# Minibinder edits against a NUDIX domain-containing protein

The target is a NUDIX domain-containing protein from Alphaproteobacteria.

Target sequence: MATRSRSTSTCAPWRAARSARKPRVNDYPNRPLIGVGVVVFKADRVLLIRRGKPPRQGQWALPGGRQRLGERVAEAARREVAEEAGIEIEVGALIDVVDSITRDATGAVEYHYTLVDLLAEWQAGEARAGHDAAAVAWADPADLAPYGLWQETERVIALALQRRNNR

Starting binder sequence: SEEKEKLLKEMEDLLKRVRAAFAKIPEEYKEEARWNLWQVKQQVDSLKERHKNGEDVSIKNLKQMVSILKTMLEFFEAQAKASQ

All structures here are model-generated, and the effects on binding are predicted from them, not measured.

## p.Arg34Tyr

Predicted affinity falls with p.Arg34Tyr, so the starting design remains the template, the best design so far. In binder helix 2, Arg34 hydrogen-bonds to the backbone of target Asp27 and lies against Tyr28, Pro29 and Tyr111. Tyrosine keeps target Tyr111 but trades the loop for Leu33, Tyr113 and the His112 backbone, apparently a poor exchange.

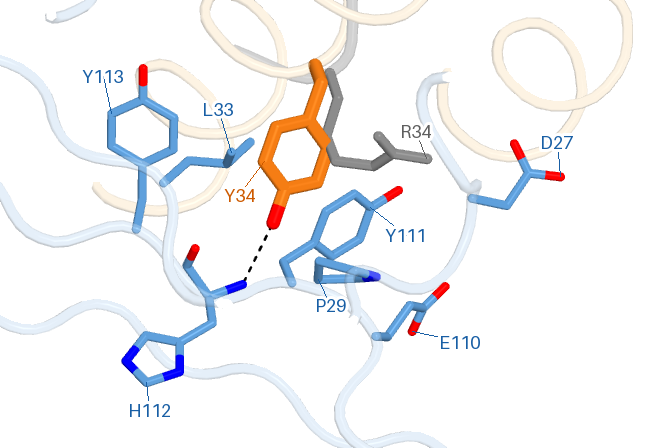
The p.Arg34Tyr site, with the old side chain gray, the new one orange, and target residues including Asp27, Pro29, Leu33 and Tyr111 blue. The close-ups each come from a single predicted structure, whose polar contacts are dashed; the text goes by what most predictions agree on, which may be fewer bonds.

## p.Asn36Trp

The helix 2 edit p.Asn36Trp is predicted to be severely damaging. Binder Asn36 rests on target Pro55 and hydrogen-bonds to Arg56. The mutant cannot be placed reliably, perhaps because an indole is too bulky for this site.

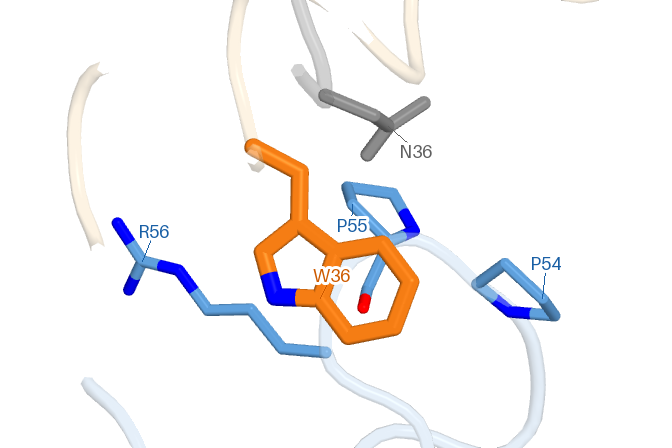
The p.Asn36Trp edit beside target Pro54, Pro55 and Arg56.

## p.Lys60Ile + p.Phe76Leu

Together, p.Lys60Ile + p.Phe76Leu in helix 3 are predicted to be tolerated, without displacing the template. Binder Lys60 grazes target Pro146, and binder Phe76 meets target Pro55. Neither replacement holds a stable contact, suggesting that these interactions are dispensable or compensated elsewhere.

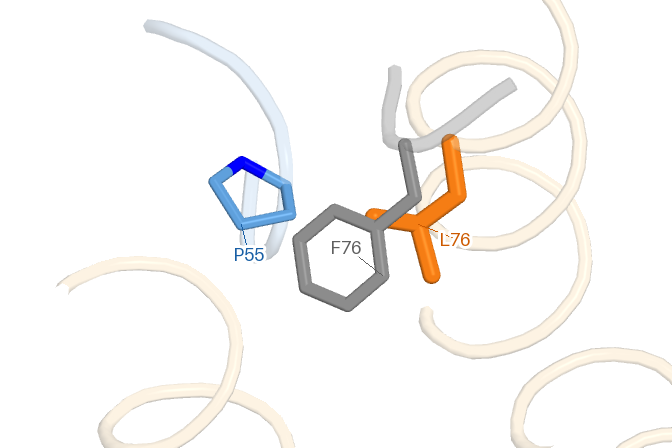
The p.Phe76Leu edit with target Pro55.

## p.Leu37Gln

The p.Leu37Gln mutant comes out far behind in the prediction. Leucine in helix 2 sits against target Tyr111, which glutamine only brushes, and binder Glu32 loses its salt bridge to target Arg66. A polar amide probably suits the aromatic neighbor less well than a hydrocarbon does.

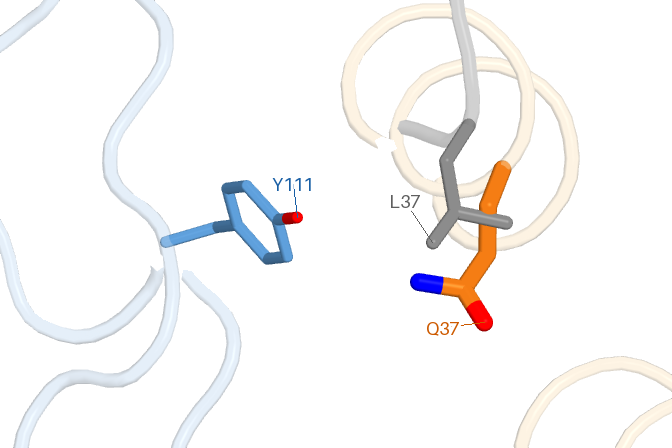
The p.Leu37Gln edit with target Tyr111.

## p.Trp35Glu

With p.Trp35Glu, the design is far less likely to bind, by the model. From helix 2, Trp35 contacts target Gly35, Gly65, Arg66, Tyr113 and Leu115. No dependable pose emerges for the mutant, plausibly because a small, charged side chain cannot cover this broad surface of strands.

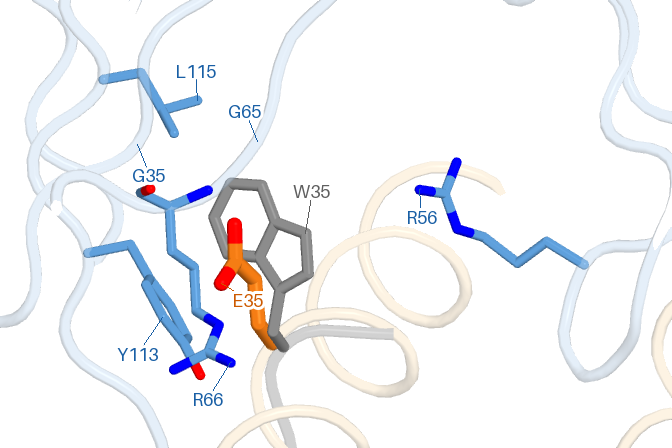
The p.Trp35Glu mutant laid onto the template's pose, with target Gly35, Gly65, Arg66, Tyr113 and Leu115.

## p.Trp38Glu

Predicted affinity falls steeply with p.Trp38Glu, one turn further along helix 2. Binder Trp38 hydrogen-bonds to target Ser100 and nestles among Tyr111, Tyr113 and Leu115. The mutant's placement is uncertain, but burying a carboxylate in this largely hydrophobic patch is probably costly.

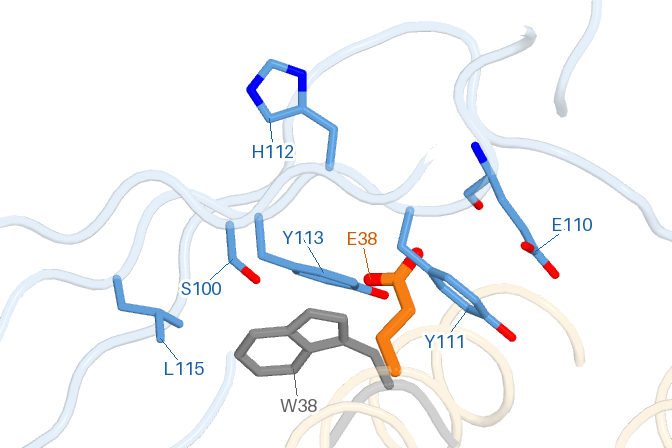
The p.Trp38Glu mutant laid onto the template's pose, with target Ser100, Tyr111, Tyr113 and Leu115.

## p.Trp38Phe

The p.Trp38Phe mutant comes out far ahead in the prediction and becomes the template. Phenylalanine gives up the hydrogen bond but still fits against target Ser100, Tyr111, Tyr113 and Leu115. Binder Asn36 and Gln42 gain packing with target Arg56 and Trp150, respectively, and binder Gln39 gains a backbone hydrogen bond with target Gln59. Although some packing is lost elsewhere, the smaller ring may let helix 2 seat better.

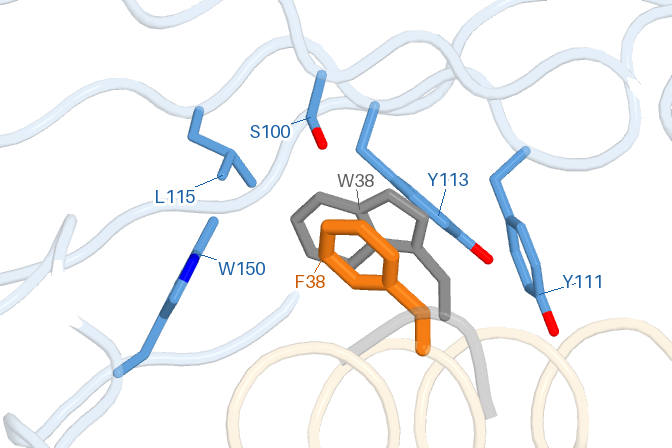
The p.Trp38Phe edit among target Ser100, Tyr111, Tyr113, Leu115 and Trp150.

## p.Phe38Ala + p.Thr71Ser

Combining p.Phe38Ala + p.Thr71Ser is predicted to be highly damaging. Alanine does not reach target Leu115, and the binder shifts. In helix 3, serine replaces threonine's contact with target Pro54 by a hydrogen bond to the Pro55 backbone. Loss of the ring is a plausible cause, but neither edit is tested alone.

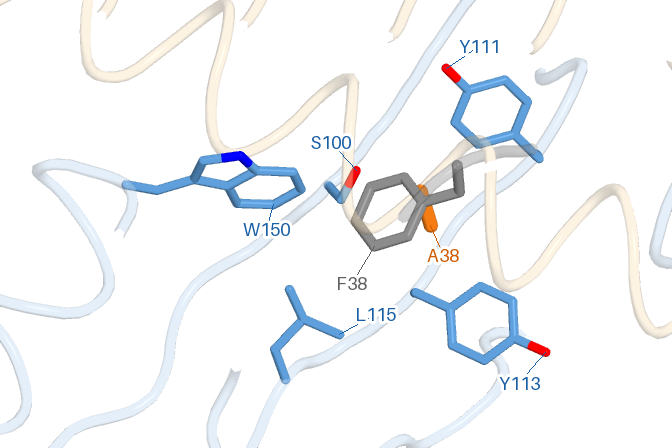
The p.Phe38Ala edit among target Ser100, Tyr111, Tyr113 and Leu115.

## p.Leu37Tyr

By the model, p.Leu37Tyr makes the design less likely to bind. In this template binder Leu37 only skims target Tyr111, and tyrosine finds no lasting partner. The pose moves and binder Trp35 loses its backbone hydrogen bond with target Tyr113, so the added bulk may unsettle neighboring contacts.

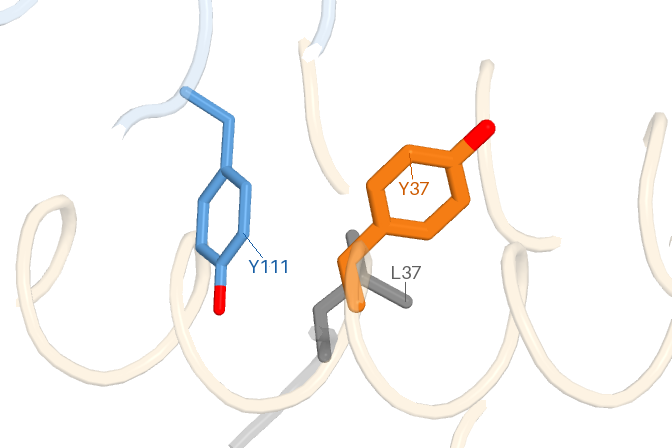
The p.Leu37Tyr edit with target Tyr111.

## p.Phe75His

Predicted affinity is essentially unchanged by p.Phe75His in helix 3, and the template stays. Both rings lie against target Pro54 and Pro55, suggesting that a flat side chain serves here even when more polar.

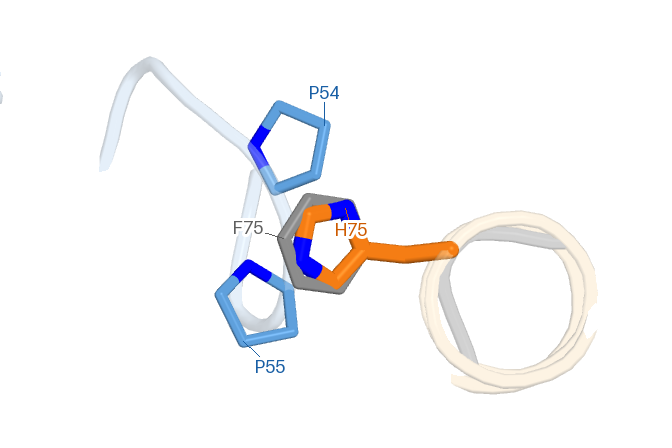
The p.Phe75His edit beside target Pro54 and Pro55.

## p.Gln43Met

For p.Gln43Met in helix 2, predicted affinity falls sharply. Glutamine hydrogen-bonds to target Gln59 and the Trp60 backbone while touching Leu149 and Trp150. Methionine still meets target Gln59 and Trp150 but makes neither bond, which points to the amide as the important feature.

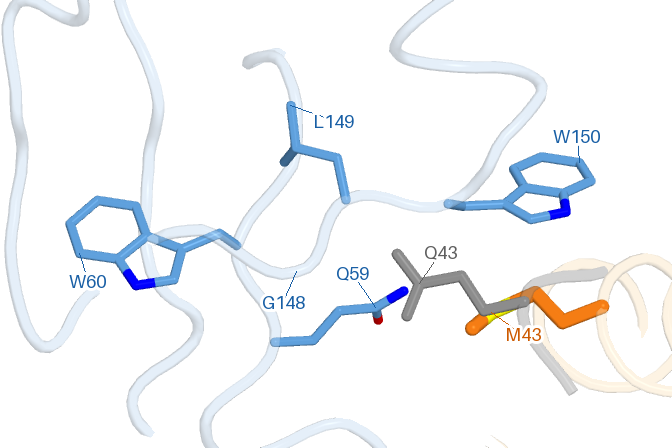
The p.Gln43Met edit among target Gln59, Trp60, Leu149 and Trp150.

## p.Phe38Leu

The p.Phe38Leu mutant comes out far behind in the prediction. Leucine keeps target Tyr111 and Tyr113 but loses Ser100 and Leu115, and the binder moves. Hydrophobicity alone seems insufficient: a phenyl ring appears to fill this site better than either smaller side chains or an indole.

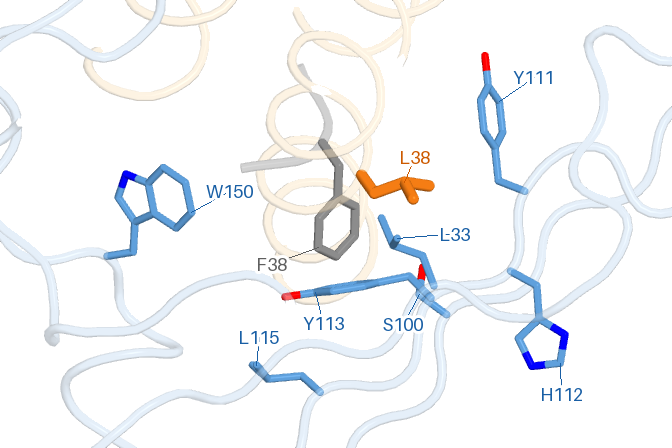
The p.Phe38Leu edit among target Ser100, Tyr111, Tyr113 and Leu115.

## p.Ile68Ala

In helix 3, p.Ile68Ala is predicted to be strongly damaging. Isoleucine covers target Gly58 and Gln59, whereas alanine scarcely reaches Gln59. The truncation probably removes support for this helix against the target strand.

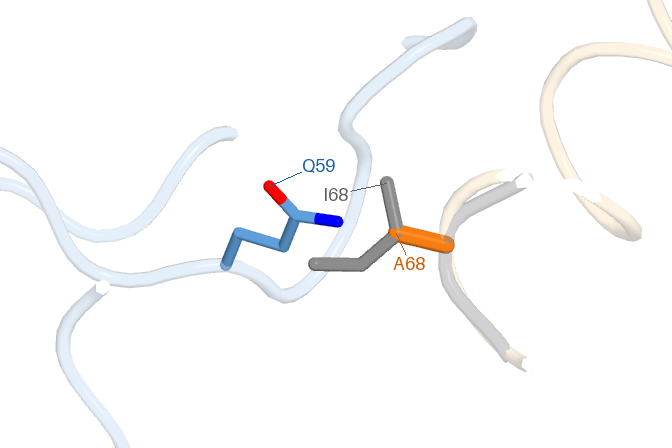
The p.Ile68Ala edit near target Gln59, with the old binder laid onto the new pose.

## p.Glu32Asp + p.Ser46Thr

Predicted affinity rises with p.Glu32Asp + p.Ser46Thr, and both helix 2 edits enter the template. Aspartate preserves the salt bridge to target Arg66. Threonine retains serine's contact with target Trp150 and its hydrogen bond to the Gln151 backbone, and adds packing against Gln151, which binder Arg50 gives up. The extra methyl group may help, although the two edits' contributions cannot be separated.

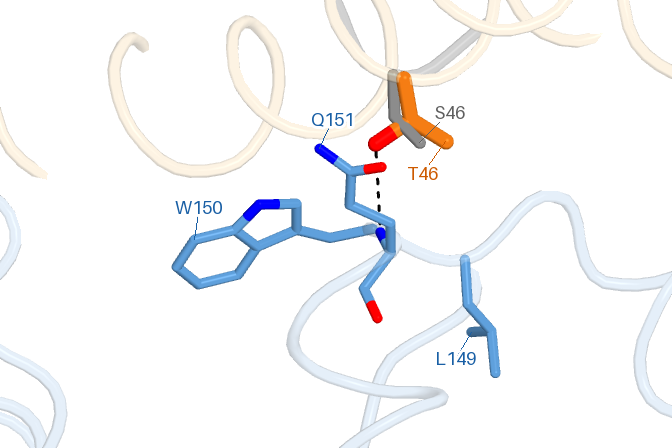
The p.Ser46Thr edit beside target Leu149, Trp150 and Gln151.

## p.Phe75His

On the updated template, p.Phe75His is again predicted to be tolerated and is not carried forward. Histidine maintains the contacts with target Pro54 and Pro55, consistent with either ring suiting this loop.

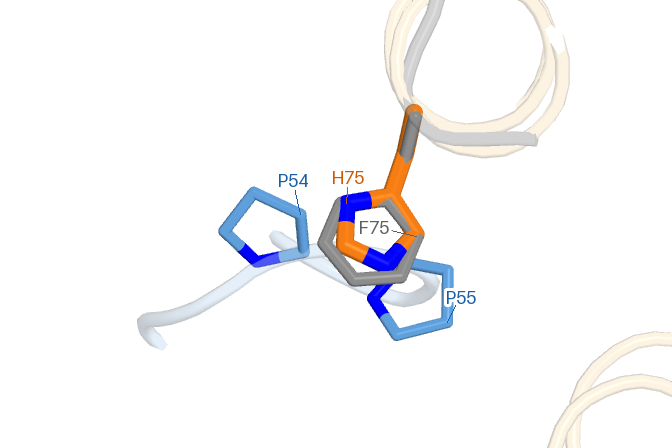
The p.Phe75His edit with target Pro54 and Pro55.

## p.Asn36Asp + p.Gln39Leu

The helix 2 mutant p.Asn36Asp + p.Gln39Leu is much less likely to bind, by the model. Aspartate forms a salt bridge with target Arg56 in place of asparagine's hydrogen bond and packing. Leucine hardly reaches that arginine and lacks glutamine's backbone hydrogen bond with target Gln59. The new charge pair apparently cannot offset these losses, though either edit could be responsible.

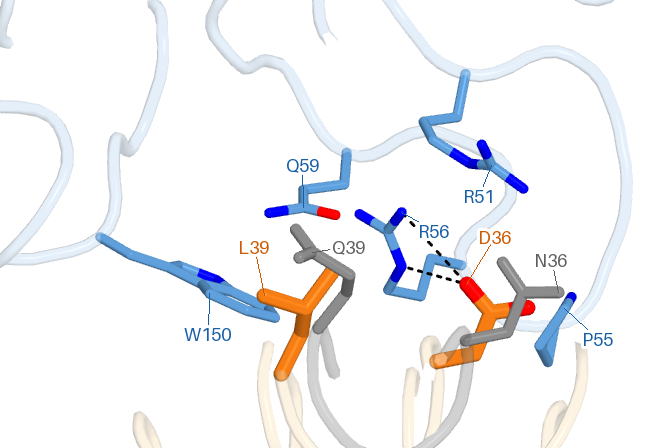
The p.Asn36Asp + p.Gln39Leu edits among target Pro55, Arg56, Gln59 and Trp150.

## p.Leu37Tyr + p.Thr71Ile

The pair p.Leu37Tyr + p.Thr71Ile comes out behind in the prediction. Isoleucine keeps target Pro54 and adds Gln57, but tyrosine again has no steady partner. The pose shifts, and binder Trp35 loses contact with target Gly65 and Arg66. The resemblance to p.Leu37Tyr alone suggests that tyrosine drives the decline.

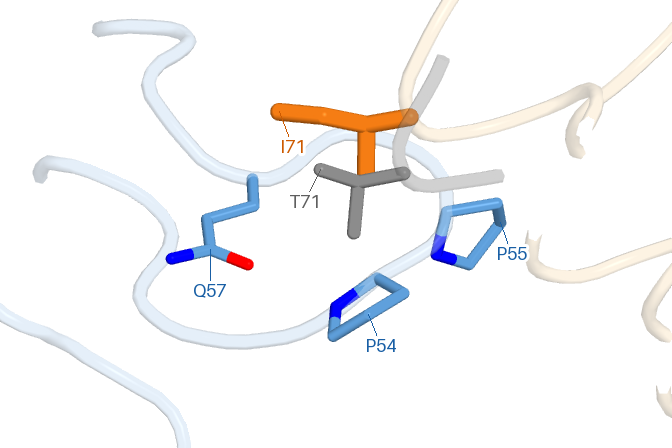
The p.Thr71Ile edit beside target Pro54, Pro55 and Gln57.

## Final design: p.Glu32Asp + p.Trp38Phe + p.Ser46Thr

The best design overall carries these three edits. It comes out far ahead of the start in the prediction, with a confidently modelled interface.

Final sequence: SEEKEKLLKEMEDLLKRVRAAFAKIPEEYKEDARWNLFQVKQQVDTLKERHKNGEDVSIKNLKQMVSILKTMLEFFEAQAKASQ

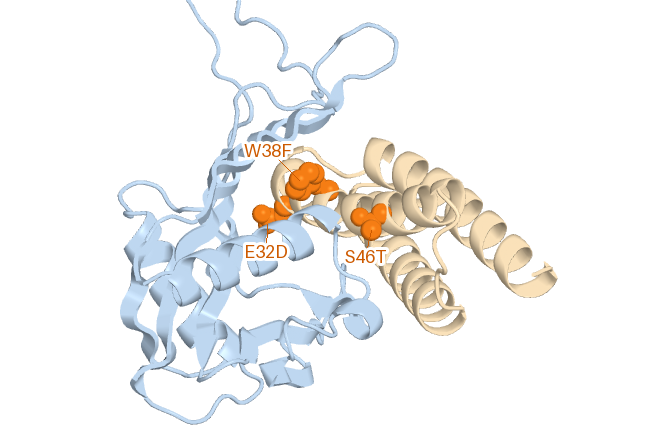
The final complex, with the target pale blue, the binder pale orange, and the side chains changed from the start as orange spheres.

## What the predictions favor

Binder helix 2 carries most of the interface. The predictions favor Trp35 and Phe38 against the target strands around Tyr113 and Leu115, with phenylalanine the best of the residues tried at 38. Around this core, they favor polar binder residues: Arg34 for the target's Asp27 loop, Gln43 for target Gln59 and Trp60, and Asn36 with Gln39 near target Arg56. Binder Asp32, facing target Arg66, and binder Thr46, facing target Trp150 and Gln151, are favored as a pair.

On the binder, position 37 does best with leucine, and position 68 appears to need an aliphatic side chain larger than alanine. Positions 60, 75 and 76 tolerate the substitutions tried. The predictions argue against glutamate at 35 or 38, alanine or leucine at 38, bulky aromatics at 36 or 37, glutamine at 37, and trading the amide at 43 for a nonpolar side chain.